A binder for this site on the ArnR1-like winged helix-turn-helix domain-containing protein from Methanosarcinales faced a crowded mix of charges. Acidic and basic side chains lay close together across helices, loops and a short strand, with only scattered nonpolar residues among them, so a charge that suited one spot could be repelled at the next.

Target sequence: MRDLIITSNRNYNGDILRKDRSRWEIVQDLLKVTKEEKKVKKTRIMQGAYLDWRNFQRYFVFLLEEGLIENCDSNCYEITKRGEELIRRLDQVDEILNRKV

Starting antibody Fv: VH: EVKLVESGGGLVKPGGSLKLSCAASGFKSDVQHTSWVRQTADKRLEWVASINFRDRSAYSGSVKGRFTISRDIARNILYLQMSSLRSEDTAMYYCARRAPVIGGLVYWGQGTLVTVSA VL: DVVVTQTPLSLPVSLGDQASISCRSSQSLEDDDGDTYLEWYLQKPGQSPKLLIYKVSNRFSGVPDRFSGSGSGTDFTLKISRVEAEDLGVYYCFQTLFHLPTFGGGTKLEIK

A model of the two together, with the target as the first chain:
């Protein structure tokens, strides 16, 4: 169970890559970037979470539709109370499943 | 006062390794949104690597696979582990941090010199 | 990936002259929301680079109004309306739209 997401990835130089992020890890990253930056531009959210445009667009639409983020004034975004609550719950899940020393 | 201070530079032979540090102080948060930027003798600037608060990292093609960016949150220190060094890596290495909203690199250290020479 | 080209490489001026520095990107620096991600930096002798302009035309705090940035798409210009001695140094443009951000080659502003 705790190893569900763990995969052995290899970049083109033969190094073992870190595991791919789960969908909820990506959501968590995007929400935390948005919360940290306050009134942040869309491109900066994508860059801060280290996502390519293709993956980013899908998650960004999801965040807006679920009311986890919202537009502020023109061309900026901020986290909602619902988004902050999701961060708290995902952090709790991480703590239970991914204890770190 | 907001401060970034690089250290760990020096003379190293090709193929060698070196670890740079960037100590941050006076920031409200840790070393997030901090990058390594280097400047060669001809004054060209090159972005080298960045790391975010979730330890996601990105590297320029010239260093990918040889350099590793990391951080110590508790001590508010950013690291650059350099391996398989080449003469082309000779440069002044800066750490630089973006300001929120503005997005530009507002905070820069004084730099630490790395010389790769036989 | 994205190449950013500055001209001229060296710009000798007299104090009080206007100076103009060009930056050209191999790809548009405008995102799909219409924001453009081009910055200008000045490095004075013996100092670290310092931010002058962000998002093409916005002066950073403390930057004199004799500095102005303009342009769109792939072509950008930094102008200094009346060069002062404190303006001497190397100017860099920097694109941050793409995930591998890139500096221009630099323009040395110097007294002739």
């Amino acid at each position: 169970m705790r190893d569900l997401i763990i995969t052995s990835n290899r970049n083109y130089n033969g190094d073992i890559l870190r595991k791919d992020r789960s969908r909820w890890e990506i959501v968590q990253d995007l929400l935390k970037v948005t919360k940290e930056e306050k009134k942040v531009k869309k491109t900066r959210i994508m860059q801060g979470a280290y996502l390519d445009w293709r993956n980013f667009q899908r998650y960004f639409v999801f965040l807006l539709e679920e009311g986890l983020i919202e537009n502020c004034d023109s061309n900026c975004y901020e986290i909602t109370k619902r988004g902050e609550e999701l961060i708290r719950r995902l952090d709790q899940v991480d703590e239970i499943l991914n204890r770190k020393v | 006062e907001v401060k970034l201070v690089e250290s760990g530079g020096g003379l190293v032979k090709p193929g060698g390794s070196l670890k740079l540090s960037c100590a941050a102080s006076g920031f409200k948060s840790d070393v997030q949104h901090t990058s390594w930027v280097r400047q060669t003798a001809d004054k060209r600037l090159e972005w080298v690597a960045s790391i975010n608060f979730r330890d996601r990292s990105a590297y320029s093609g010239s260093v990918k696979g040889r350099f590793t960016i990391s951080r110590d949150i508790a001590r508010n220190i950013l690291y650059l582990q350099m391996s398989s060094l080449r003469s082309e890596d000779t440069a002044m290495y800066y750490c630089a941090r973006r300001a929120p909203v503005i997005g530009g690199l507002v905070y820069w250290g004084q730099g630490t010199l790395v010389t790769v020479s036989a | 990936d994205v190449v950013v080209t500055q001209t001229p490489l060296s710009l000798p001026v007299s104090l009080g002259d206007q100076a103009s520095i060009s930056c050209r990107s191999s790809q548009s620096l405008e995102d799909d929301d219409g924001d453009t991600y081009l910055e200008w930096y000045l490095q004075k002798p013996g100092q670290s680079p310092k931010l002058l302009i962000y998002k093409v035309s916005n002066r950073f705090s403390g930057v004199p109004d004799r500095f102005s940035g303009s342009g769109s798409g792939t072509d950008f210009t930094l102008k200094i309306s009346r060069v002062e001695a404190e303006d001497l140094g190397v100017y860099y443009c920097f694109q941050t739209l793409f995930h591998l951000p890139t500096f221009g080659g630099g323009t040395k502003l110097e007294i002739k």

All structures here were models of the target with the binder, and all binding outcomes were predictions drawn from them, not measurements. HC and LC mark the binder's heavy and light chains, each numbered sequentially. Every variant was built on and compared with the baseline, the best design up to that point. The starting Fv had no reliable modelled position on the target.

HC P100I, in CDR-H3, ranked worse than the start. The replacement traded a rigid ring for a branched hydrophobic side chain, but neither design could be placed reliably, so no contacts could explain the drop. Proline stayed.

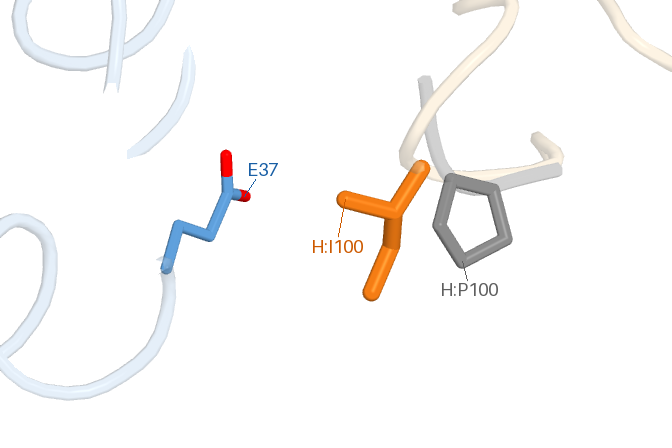
HC P100I near target Glu37, with the old binder laid onto the new pose; in the close-ups the old side chain is gray, the new one orange and target residues blue. Each close-up shows one of several predicted models, with close polar atoms joined by dashes; the text counts only contacts that most of the models share.

HC R56Q, in CDR-H2, ranked far better and became the baseline. The complex now had a defined pose, with HC Gln56 lying against target Arg18, Arg21 and Tyr50 and hydrogen bonding to the backbone of target Lys19. Arginine had probably been repelled by this basic loop, whereas a neutral amide could settle against it.

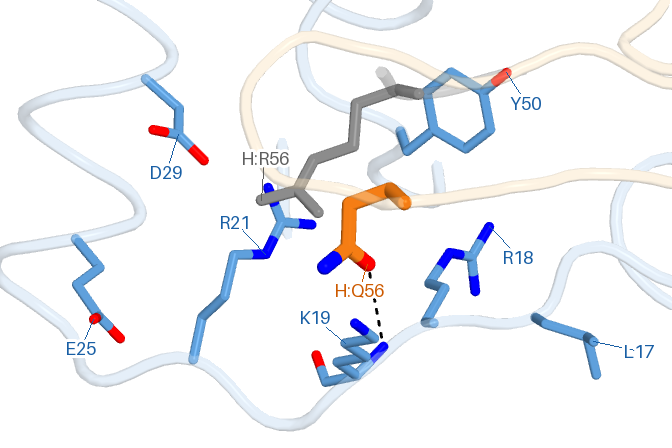
HC R56Q with target Arg18, Lys19, Arg21 and Tyr50.

LC H99Y, in CDR-L3, left the ranking about level and was not kept. The histidine had touched target Ile16. Tyrosine also reached target Tyr12, Gln47 and Tyr50 and hydrogen bonded to the backbone of Met46 and Leu51. HC Ser50 lost its hydrogen bond to target Tyr50, which may have offset the gains.

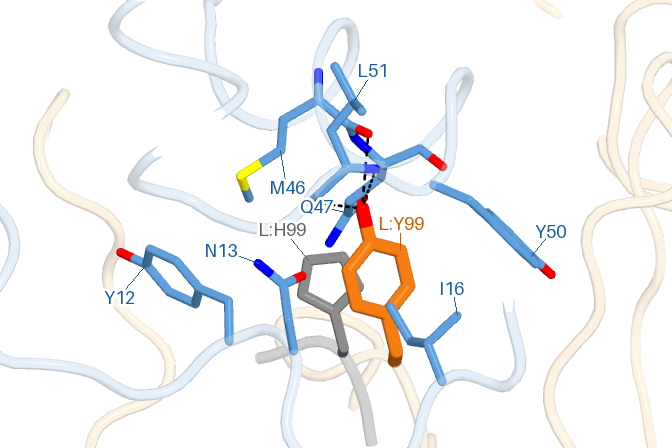
LC H99Y with target Tyr12, Ile16, Met46, Gln47, Tyr50 and Leu51.

HC Q56D + LC F98S ranked far worse and was dropped. The model no longer settled on a pose. The pair had removed both the amide beside the target's basic loop and the CDR-L3 ring that rested on target Tyr12. An aspartate near arginines looked sensible by charge, but its effect could not be separated from the loss of the ring.

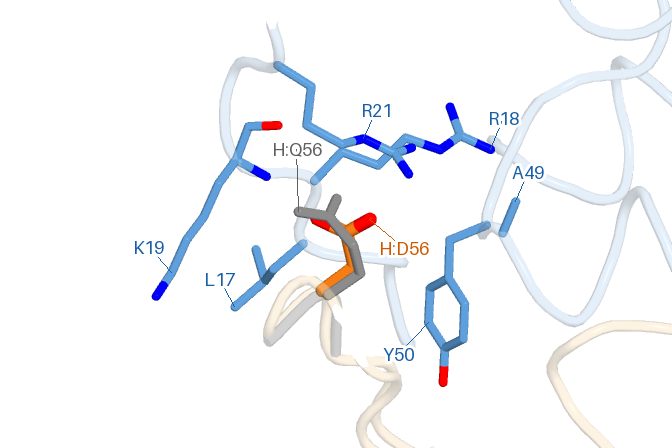
HC Q56D near target Arg18, Lys19, Arg21 and Tyr50, with the variant laid onto the earlier design's pose.

With HC F53P, in CDR-H2, the design ranked far worse, so phenylalanine stayed. Its ring had covered target Asp29, Lys32 and Val33 on one face of a helix, and the variant had no dependable pose. Proline offered much less surface to that patch and may also have distorted the loop.

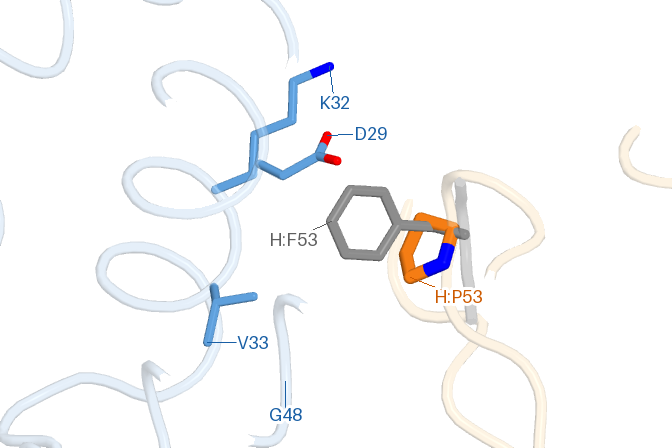
HC F53P with target Asp29, Lys32, Val33 and Gly48.

HC S50L + LC H99F ranked far worse and was discarded. HC Ser50, in CDR-H2, had hydrogen bonded to target Tyr50, and LC His99 had touched target Ile16. With both made nonpolar, the binding position became uncertain. Since the similarly sized tyrosine had been tolerated at LC 99, crowding by leucine was a plausible cause, though neither replacement was tested alone.

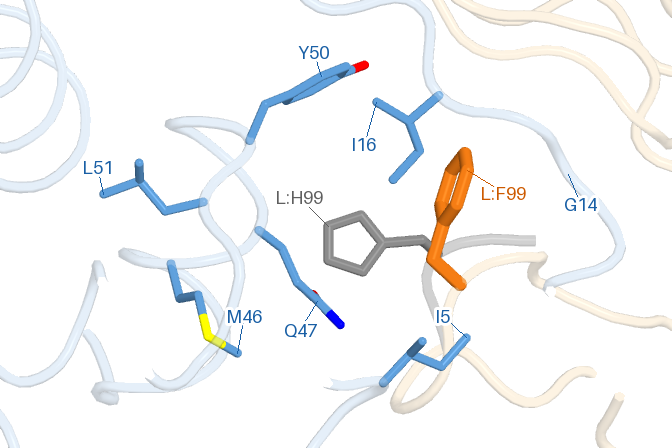
LC H99F with target Ile16, Met46, Gln47, Tyr50 and Leu51.

HC A58L, in CDR-H2, made no real difference to the ranking and was not adopted. Leucine kept alanine's contact with target Ile16 and extended to target Tyr50, while LC Phe98 picked up target Arg10. In exchange, the backbone hydrogen bond between HC Tyr59 and target Asp15 disappeared, as did a salt bridge from LC Asp32 to target Arg2. The added bulk seemed to trade one set of contacts for another.

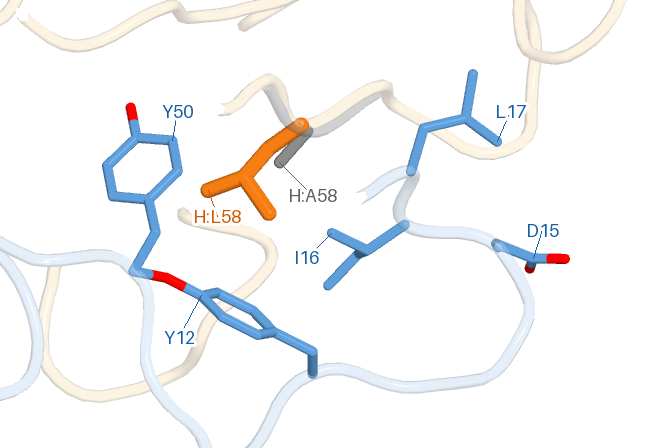
HC A58L with target Asp15, Ile16, Leu17 and Tyr50.

HC S50T ranked better and joined the baseline. Serine's hydrogen bond to target Tyr50 gave way to a packing contact with the same residue, and HC His33 gained a hydrogen bond to the backbone of target Gly48. One extra methyl group may have improved the fit without the bulk of leucine.

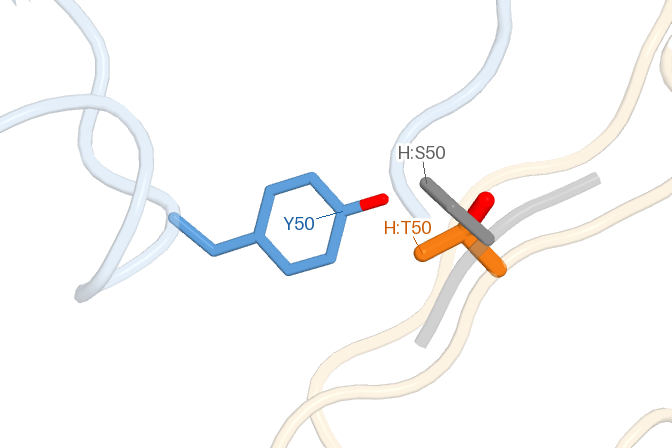
HC S50T with target Tyr50.

The HC P100A variant ranked far worse and was set aside. Proline had rested against target Glu36, whereas alanine only grazed Glu37. HC Val31 left target Val33, and hydrogen bonds were lost from HC Gln32 to target Glu37 and from HC His33 to the backbone of target Gln47. New bonds from LC Asp33 to target Thr43 did not compensate. Because isoleucine had also fared worse here, proline's hold on the loop's shape probably mattered more than size.

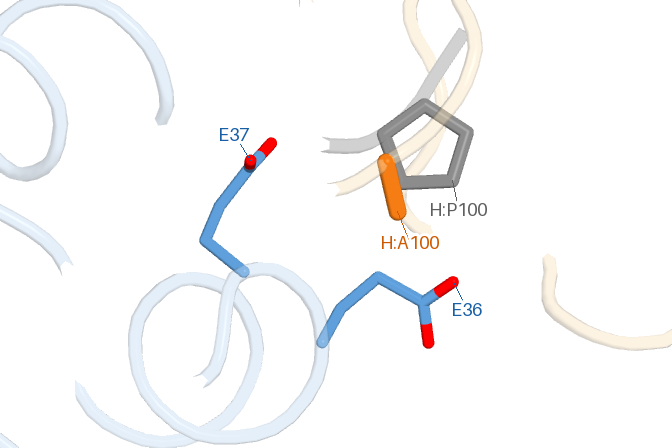
HC P100A with target Glu36 and Glu37.

HC S29T, in CDR-H1, ranked worse, and serine remained. Threonine kept the hydrogen bond to target Glu36 and added packing, while HC Arg98 formed a salt bridge with target Glu37 and HC Val101 moved against that residue. However, HC Gln32 and HC His33 lost their bonds to target Glu37 and Gln47, and HC Thr50 came off target Tyr50. The methyl group may have nudged the heavy chain out of its earlier fit.

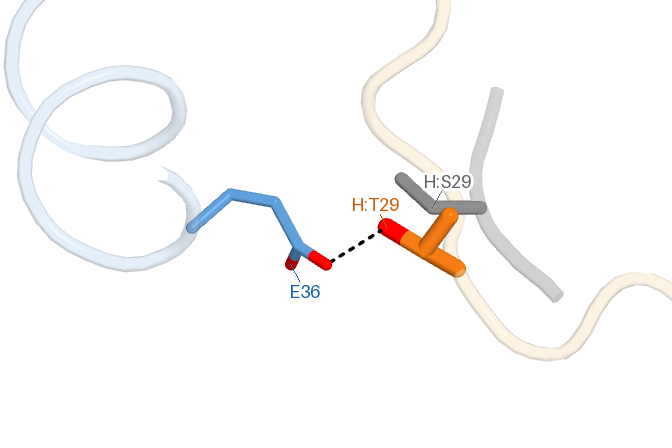
HC S29T with target Glu36.

HC V101Y, in CDR-H3, ranked about the same, so valine was retained. Both residues hydrogen bonded to target Glu37 through their own backbone, which probably explained why a much larger side chain mattered so little.

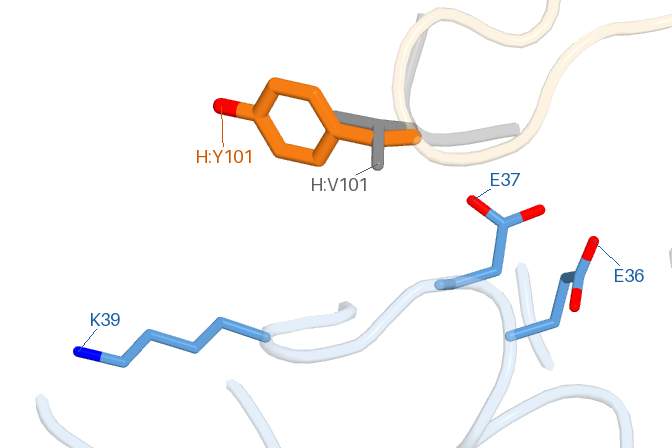
HC V101Y with target Glu36, Glu37 and Lys39.

HC Y59T + LC H99Y ranked better, and both were carried forward. In CDR-H2, HC Tyr59 had leaned on target Leu17. Threonine instead paired backbone to backbone with target Asp15, a bond the tyrosine had also made in an earlier baseline. LC Tyr99 again went beyond target Ile16 to reach Gln47, Tyr50 and the backbone of Met46 and Leu51. LC Leu100 gained target Tyr12, while HC His33 and HC Thr50 lost their packing against target Gly48 and Tyr50, respectively. The earlier neutral result for LC H99Y pointed toward the threonine or the combination, but the baseline had changed in between.

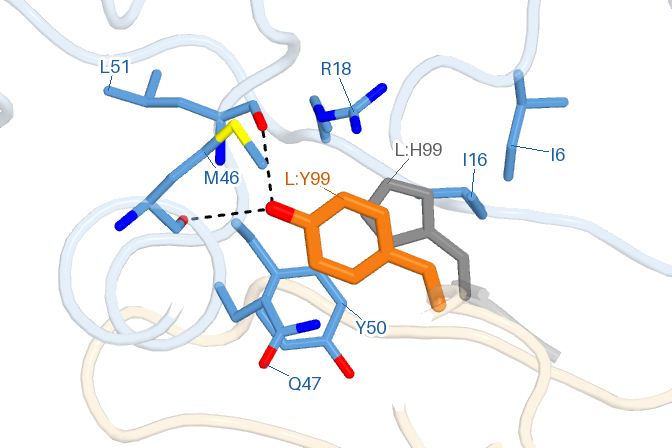
LC H99Y with target Ile16, Arg18, Met46, Gln47, Tyr50 and Leu51.

With HC R54H, in CDR-H2, the variant ranked far worse, and arginine was kept. It had formed salt bridges with target Glu25 and Asp29 and a hydrogen bond to target Gln28. Histidine still lay against target Arg21, Glu25 and Asp29 and hydrogen bonded to Asp29, but the salt bridges and the Gln28 bond were gone. A new bond from HC Gln56 to target Arg21 did not make up for them. This acidic patch appeared to need a long, positively charged partner.

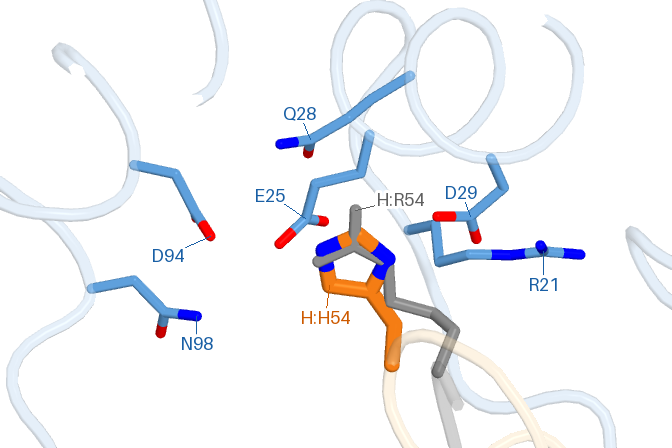
HC R54H with target Arg21, Glu25, Gln28 and Asp29.

LC L97S + LC Y99M, both in CDR-L3, ranked better and formed the new baseline. LC Ser97 kept the backbone hydrogen bond that leucine had made to target Gln47. LC Met99 still touched target Ile16, Gln47 and Tyr50, without tyrosine's hydrogen bonds. HC His33 regained target Gly48, HC Gln56 pressed against target Lys19, and LC Asp33 bonded to the backbone of target Thr43. The contacts of HC Val31, Gln32 and His33 with target Val33, Glu37 and Gln47, respectively, were lost, as they had been with HC P100A, so those losses alone did not decide an outcome. Slimmer side chains may have let the loop sit more comfortably, but neither replacement could be credited separately.

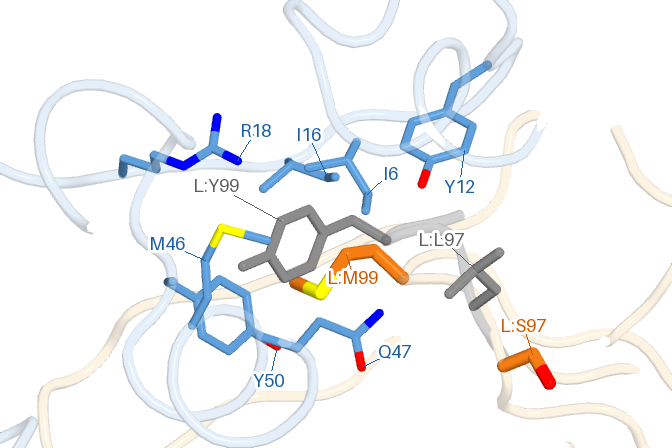
LC L97S + LC Y99M with target Tyr12, Ile16, Met46, Gln47 and Tyr50.

HC Q56N + LC Y37L ranked on a par with the baseline and was not taken up. The shorter amide kept the hydrogen bond to the backbone of target Lys19 and still touched Lys19 and Tyr50, but no longer reached Arg18 or Arg21. In CDR-L1, leucine lay against target Arg44 as tyrosine had. LC Thr96 lost its hydrogen bonds to that arginine, while HC Arg98 no longer sat close to it, so relief of charge repulsion may have balanced the losses.

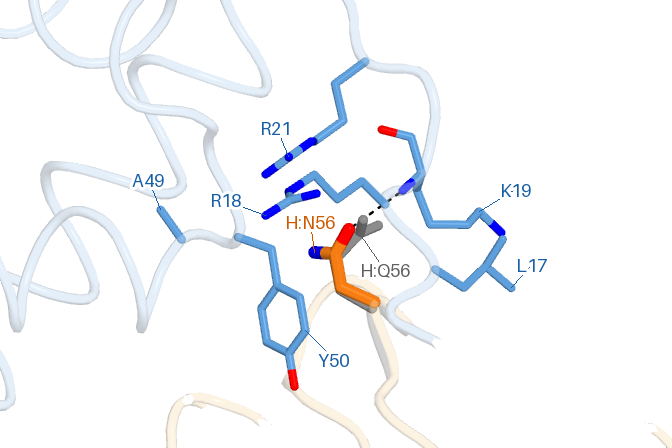
HC Q56N with target Arg18, Lys19, Arg21 and Tyr50.

The best design overall carried HC S50T + HC R56Q + HC Y59T + LC L97S + LC H99M. It ranked far better than the start and had a well-defined predicted interface.

Final sequence: VH: EVKLVESGGGLVKPGGSLKLSCAASGFKSDVQHTSWVRQTADKRLEWVATINFRDQSATSGSVKGRFTISRDIARNILYLQMSSLRSEDTAMYYCARRAPVIGGLVYWGQGTLVTVSA VL: DVVVTQTPLSLPVSLGDQASISCRSSQSLEDDDGDTYLEWYLQKPGQSPKLLIYKVSNRFSGVPDRFSGSGSGTDFTLKISRVEAEDLGVYYCFQTSFMLPTFGGGTKLEIK

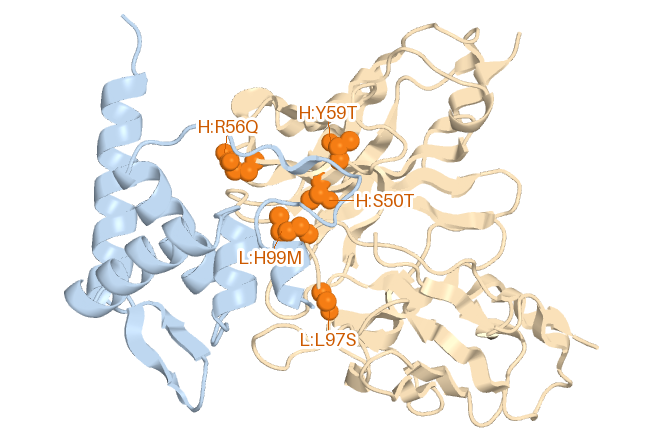
The whole final complex, with the target pale blue, the binder pale orange and side chains that differ from the start shown as orange spheres.

The predictions favored an interface centered on CDR-H2, with charge matched patch by patch. They called for arginine at HC 54 against target Glu25 and Asp29, a neutral amide at HC 56 beside the basic loop around target Lys19, and phenylalanine at HC 53 over target Lys32 and Val33. Small hydroxyl side chains suited HC 50, where threonine was preferred, and HC 29, where serine was. HC Ser57 and HC Thr59 paired with the target's strand through the backbone, and CDR-H3 did best with proline at HC 100.

On the light chain, the favored design combined serine at LC 97 with methionine at LC 99, the latter against target Ile16, Gln47 and Tyr50. LC Asp33 and LC Asp35 met target Lys41 to Thr43, and LC Tyr37 and LC Thr96 held target Arg44. The models argued against arginine at HC 56, histidine at HC 54, proline at HC 53 and giving up proline at HC 100. Extra bulk at HC 58 or HC 101 brought no predicted gain.